Designing a minibinder against LSm1

How can a small protein grip a surface where a strand's backbone, greasy side chains and charged groups lie side by side? Each asks for a different partner, and polar groups need compensation for the water they lose. That was the problem posed by this site on the U6 snRNA-associated Sm-like protein LSm1, from Ecdysozoa. All structures and binding effects here were model predictions, and experiments might show something different.

The target sequence was: MSVLPGICTLLEEIDKKIMVELRDGRILIGYLRSIDQFANLVLHRTVERIHVDSRYGEIPLGVFIVRGDNVVLLGEFDDDKDRTTKLIRVSKEEILEAQVLEQKVKQEKEQIRIKALKERGFSYQLDTTHEDY

The starting minibinder, 87 residues long, was: SEDFEELQRLLEELSRLLEELIRRGGDPEIERRIKRVLDRIIEILERSPGFRKVILFLPRLPDIQIIVRWDPEKRKWKIEFFIAPSQ

In the starting model, the binder's first strand paired with a target strand, with backbone hydrogen bonds from Lys53, Ile55 and Phe57 to the target's Glu76, Leu74 and Val72. The binder's first helix lay against target residues Glu21, Arg23 and Leu73, while its second strand reached the target's Gly6 and Thr9. Each candidate was made by mutating the running best, initially this design.

The first candidate had tyrosine in place of Leu56, and predicted binding was greatly reduced. The leucine had rested on the target's Leu73, in the paired strands. With tyrosine, the binder could not be placed reliably, so there were no new contacts to interpret. The larger ring may simply not have fitted.

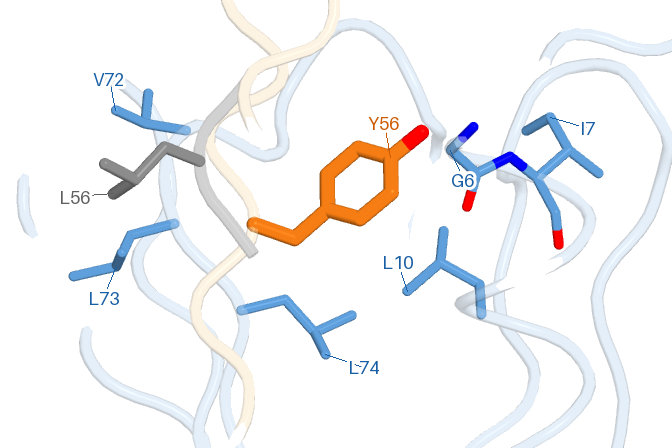
Tyrosine in place of Leu56, with the old side chain gray, the new one orange, and target residues including Val72, Leu73 and Leu74 blue. These views use one predicted model apiece and draw its polar contacts as dashes; a bond that most other predictions lack is treated as absent in the text.

Next came lysine in place of Leu7, valine in place of Leu45 and isoleucine in place of Asp63, a combination that ranked lower. Position 7 exchanged hydrophobic contact with the target's Leu73 for a salt bridge to its Glu21. Position 45 lost a glancing touch on that same leucine, and position 63 had no lasting contact either way. Giving up nonpolar packing may have cost more than the ion pair repaid, although no mutation was tested alone.

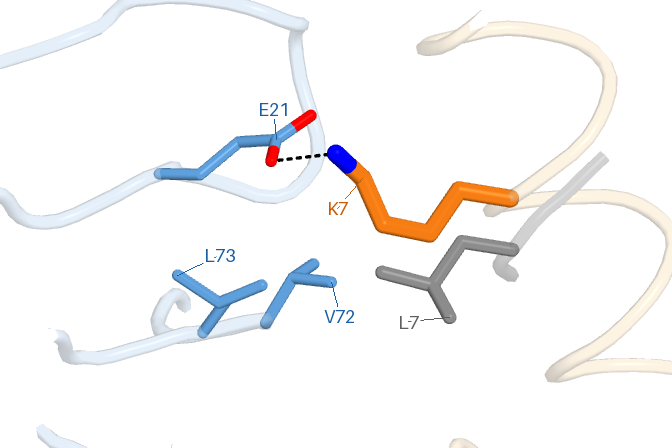
Lysine in place of Leu7, beside the target's Glu21, Val72 and Leu73.

Arginine in place of Gln8, with histidine in place of Phe82, improved predicted binding. The glutamine had lain against the target's Arg23 and Val72 and hydrogen-bonded to the Arg23 backbone. Arginine gave up that bond but kept the packing and added a salt bridge to the target's Glu21, a job suited to its long stem and positive tip. On the binder's third strand, His82 met the target's Thr9, where phenylalanine had made no steady contact. Either mutation could have helped, and both entered the running best.

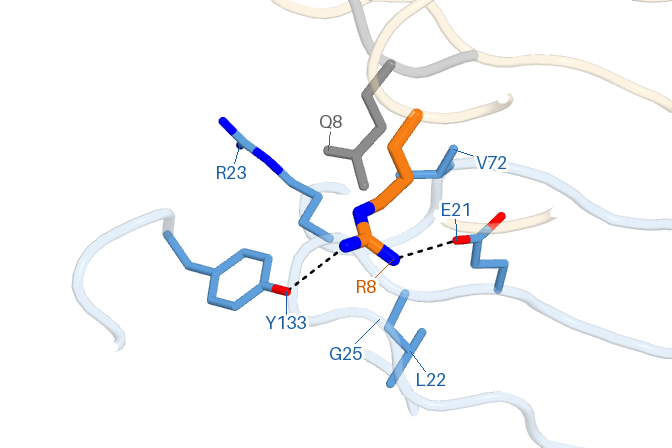
Arginine in place of Gln8, with target residues including Glu21, Arg23 and Val72.

A candidate with arginine in place of Leu7, tyrosine in place of Phe57 and serine in place of His82 was a far poorer predicted binder. Arg7 bridged to the target's Glu21 while still touching its Leu73. Tyr57 kept the backbone pairing but lost contact with that leucine, and Ser82 only grazed the target's Pro5 and Thr9. Thinner packing may have outweighed the added salt bridge.

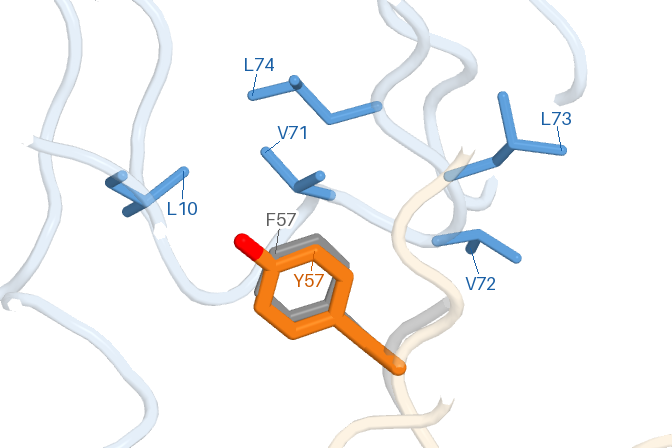
Tyrosine in place of Phe57, near the target's Leu10, Val71, Val72 and Leu73.

Lysine in place of Glu5, methionine in place of Arg8 and glutamate in place of Pro49 were together predicted to weaken binding. Positions 5 and 8 lost their salt bridges to the target's Lys106 and Glu21, respectively, though methionine still lay against its Arg23 and Val72. Position 49 left the target's Asp82, and the binder shifted. Lost charge pairing was a plausible cause, but could not be separated from the rest.

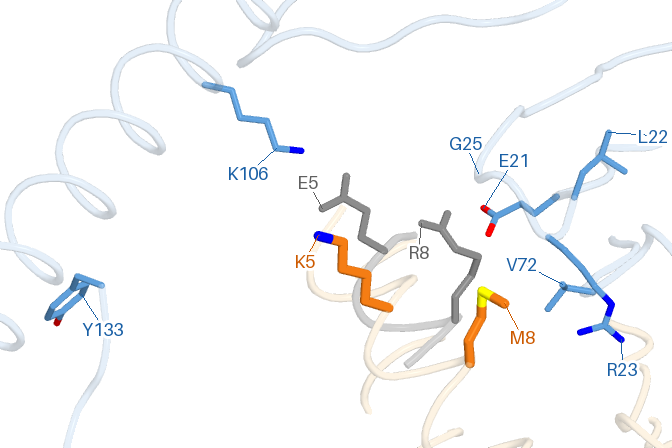
Methionine in place of Arg8 and lysine in place of Glu5, with target residues including Glu21, Arg23 and Lys106.

With tyrosine in place of Leu11 as its only mutation, the next candidate ranked far lower. Leucine, on the first helix, had merely brushed the target's Val72. Tyrosine pressed against it, but the binder's Phe57 lost its packing on the target's Val72 and Leu73. The bulky ring seemed to have won its contact at a neighbour's expense.

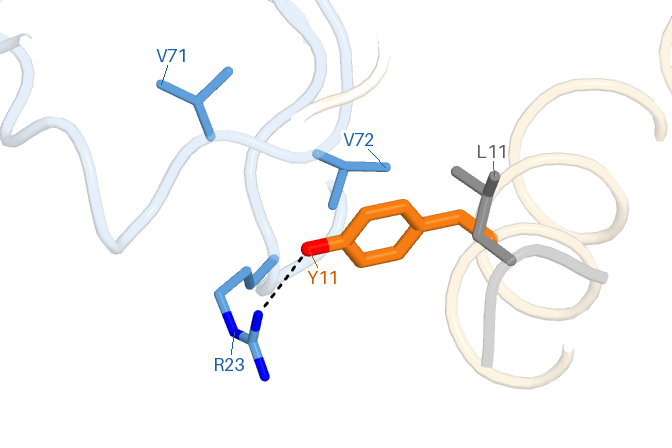
Tyrosine in place of Leu11, beside the target's Arg23, Val71 and Val72.

Valine in place of Ile83 left predicted binding essentially unchanged. Neither side chain at this third-strand position held a contact with the target, which probably explained the indifference. The running best stayed as it was.

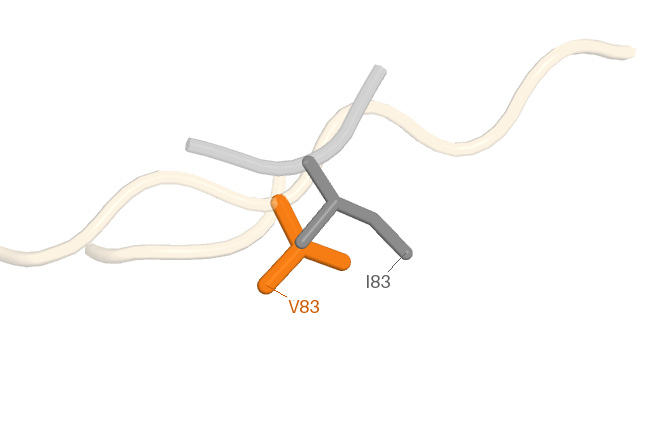
Valine in place of Ile83, with no target residue near enough to draw.

Another candidate combined leucine in place of Phe4, lysine in place of Gly50 and leucine in place of His82, and was inferior by the score. Leu4 held the target's Met19 and Ile27 but no longer reached its Glu21, while Leu82 scarcely met the target's Thr9. Lys50 preserved a backbone hydrogen bond to the target's Asp78 and added contacts with its Met19, Phe77 and Asp82. The losses may have outweighed these gains, and the lysine's own effect remained unknown.

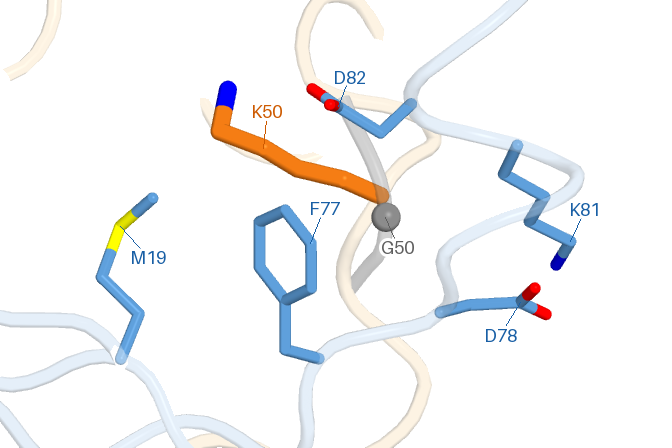
Lysine in place of Gly50, among target residues including Met19, Phe77, Asp78 and Asp82.

Phenylalanine in place of Leu11, methionine in place of Leu56 and valine in place of Ile67 sharply reduced predicted binding. Phe11 settled on the target's Val72 and Leu73, but Met56 lost the hold that leucine had on Leu73, and Val67 fell short of the target's Thr9. Again a ring at position 11 coincided with lost packing nearby, although the other mutations could also have been responsible.

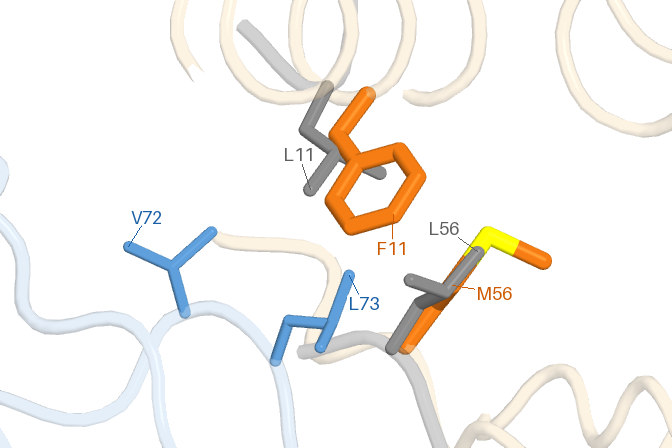
Phenylalanine in place of Leu11 and methionine in place of Leu56, with the target's Val72 and Leu73.

The candidate carrying valine in place of Ile55, histidine in place of Gln65 and threonine in place of His82 ranked much lower. Val55 kept its backbone bond, but its side chain moved from the target's Thr9 to its Leu10. His65 lost glutamine's hydrogen bonds to the target's Gly6 and Thr9, and Thr82 only skimmed that glycine. All three positions had let go of Thr9, suggesting that the grip on this target helix mattered.

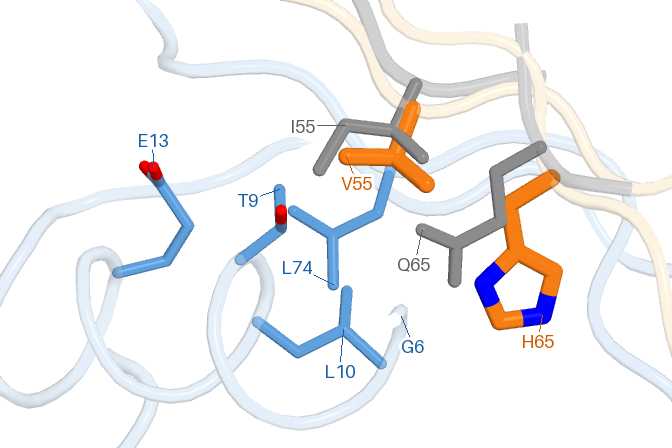
Valine in place of Ile55 and histidine in place of Gln65, with target residues including Gly6, Thr9 and Leu10.

Glutamine in place of Gly50, leucine in place of Phe51 and valine in place of Ile83 gave a better predicted binder. Gln50 retained the backbone bond to the target's Asp78 and laid a neutral side chain against its Phe77 and Asp82, where glycine had none to offer. Leu51 stayed on the target's Met19 and Gly75 but lost its Leu73. Val83 remained out of contact and had made little difference alone, so the loop mutations were the likelier contributors. All three were carried forward.

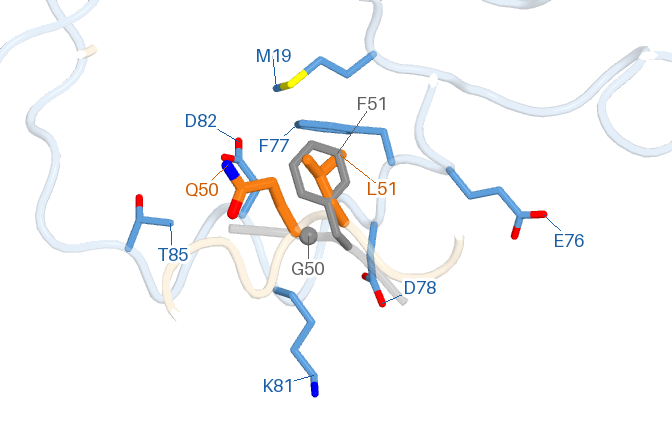
Glutamine in place of Gly50 and leucine in place of Phe51, with target residues including Met19, Phe77 and Asp82.

On this new running best, aspartate in place of Gln50 was predicted to weaken binding. It touched the same target residues and kept the backbone bond, but brought a negative charge close to the target's Asp82. Repulsion between the carboxylates was the natural inference.

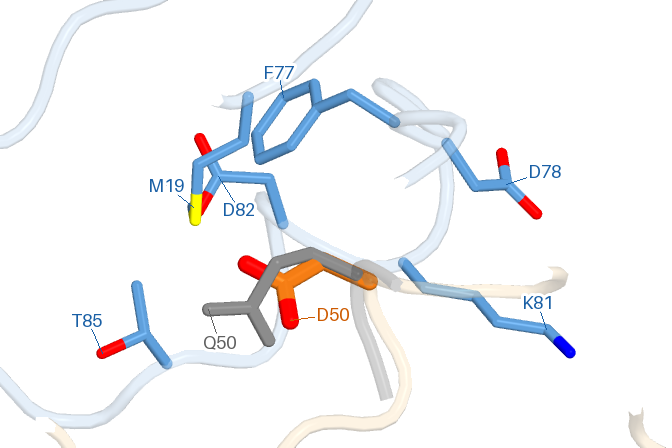
Aspartate in place of Gln50, near the target's Phe77, Asp78 and Asp82.

Valine in place of Leu11 ranked higher and joined the running best. The smaller, branched side chain nestled against the target's Val72, which leucine had hardly touched. Elsewhere, the binder's Lys53 gained a salt bridge to the target's Glu76, and binder residues Phe4 and Pro49 reached the target's His51 and Lys81, while the first helix lost some packing on the target's Glu21 and Leu73. Set beside the aromatic candidates, this suggested that a compact residue here let the binder seat more comfortably.

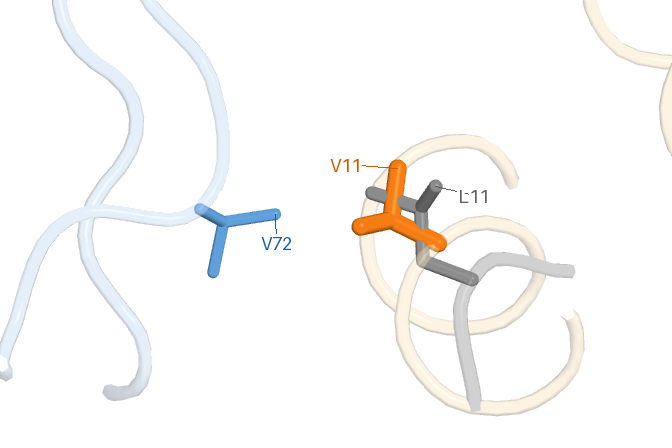
Valine in place of Leu11, beside the target's Val72.

With valine in place of Ile79, predicted binding was about the same. Neither residue engaged the target steadily. New contacts elsewhere, including the binder's His82 against the target's Pro5, brought no clear advantage, and the mutation was not kept.

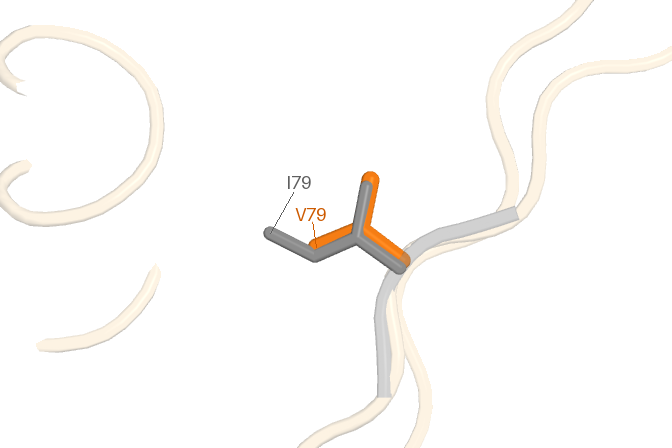
Valine in place of Ile79, with no target residue within drawing distance.

Lysine in place of Glu5 together with glutamate in place of Arg8 made a poorer predicted binder. Glu8 still lay on the target's Arg23 and Val72, but faced its Glu21 with a like charge instead of forming a salt bridge. Lys5 likewise sat near the target's Lys106. Both reversals pointed to electrostatic repulsion, though their shares could not be told apart.

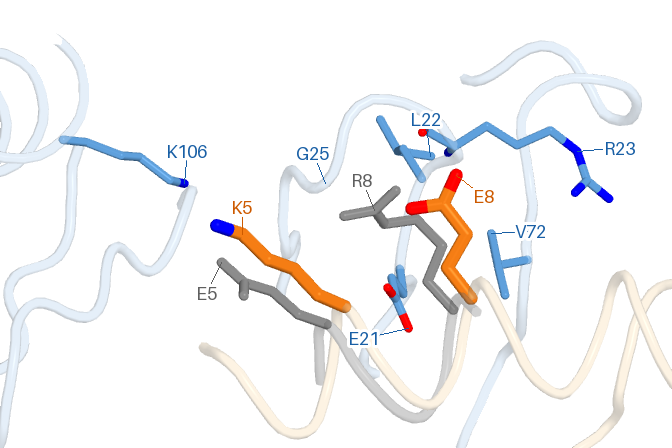
Glutamate in place of Arg8 and lysine in place of Glu5, with target residues including Glu21, Arg23 and Lys106.

Glutamine in place of Arg33 ranked about level with the running best and was not adopted. This position on the binder's second helix had no persistent contact with the target before or after.

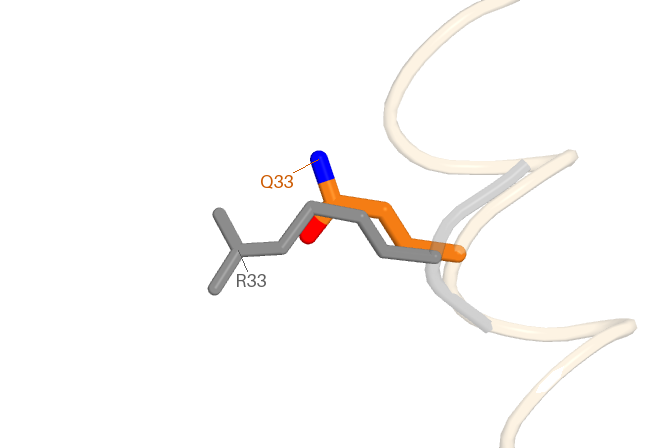
Glutamine in place of Arg33, with no target residue close enough to show.

The best design overall thus carried arginine in place of Gln8, valine in place of Leu11, glutamine in place of Gly50, leucine in place of Phe51, histidine in place of Phe82 and valine in place of Ile83. It ranked far higher than the start, and its interface was predicted with confidence.

Its sequence was: SEDFEELRRLVEELSRLLEELIRRGGDPEIERRIKRVLDRIIEILERSPQLRKVILFLPRLPDIQIIVRWDPEKRKWKIEFHVAPSQ

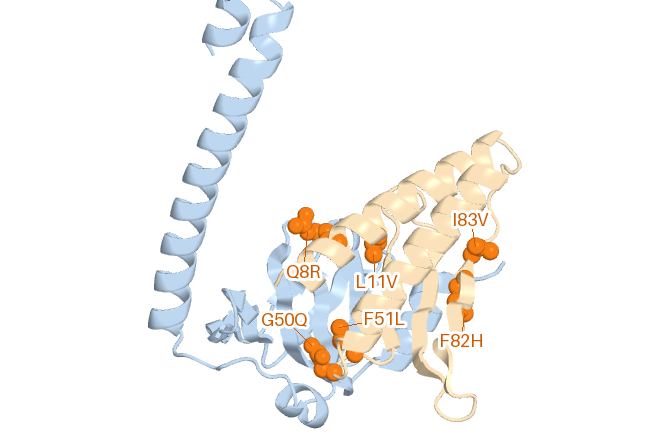
The whole final complex, with the target pale blue, the binder pale orange and the side chains that differ from the start as orange spheres.

What, then, did this target want? The predictions favored a binder whose residues 53, 55 and 57 paired with the target's backbone, with Lys53 meeting the target's Glu12, Glu13 and Glu76. Along that strand they favored fitted hydrophobic side chains, notably Leu56 on the target's Leu73 and Phe57 on its Val71 and Val72. On the binder's first helix, they favored a long, positive side chain at position 8, facing the target's Glu21, and a small hydrophobic one at 11, with Phe4 and Leu7 retained. In the loop, neutral glutamine at 50 was preferred to aspartate. The binder's Gln65, Ile67 and His82 also seemed worth preserving near the target helix bearing Thr9, though they, like positions 4, 7, 8 and 57, were changed only in combinations.

The predictions argued against aromatic bulk at binder positions 11 and 56, against like charges beside the target's Glu21, Asp82 or Lys106, and against new contacts bought at the cost of packing along the paired strands.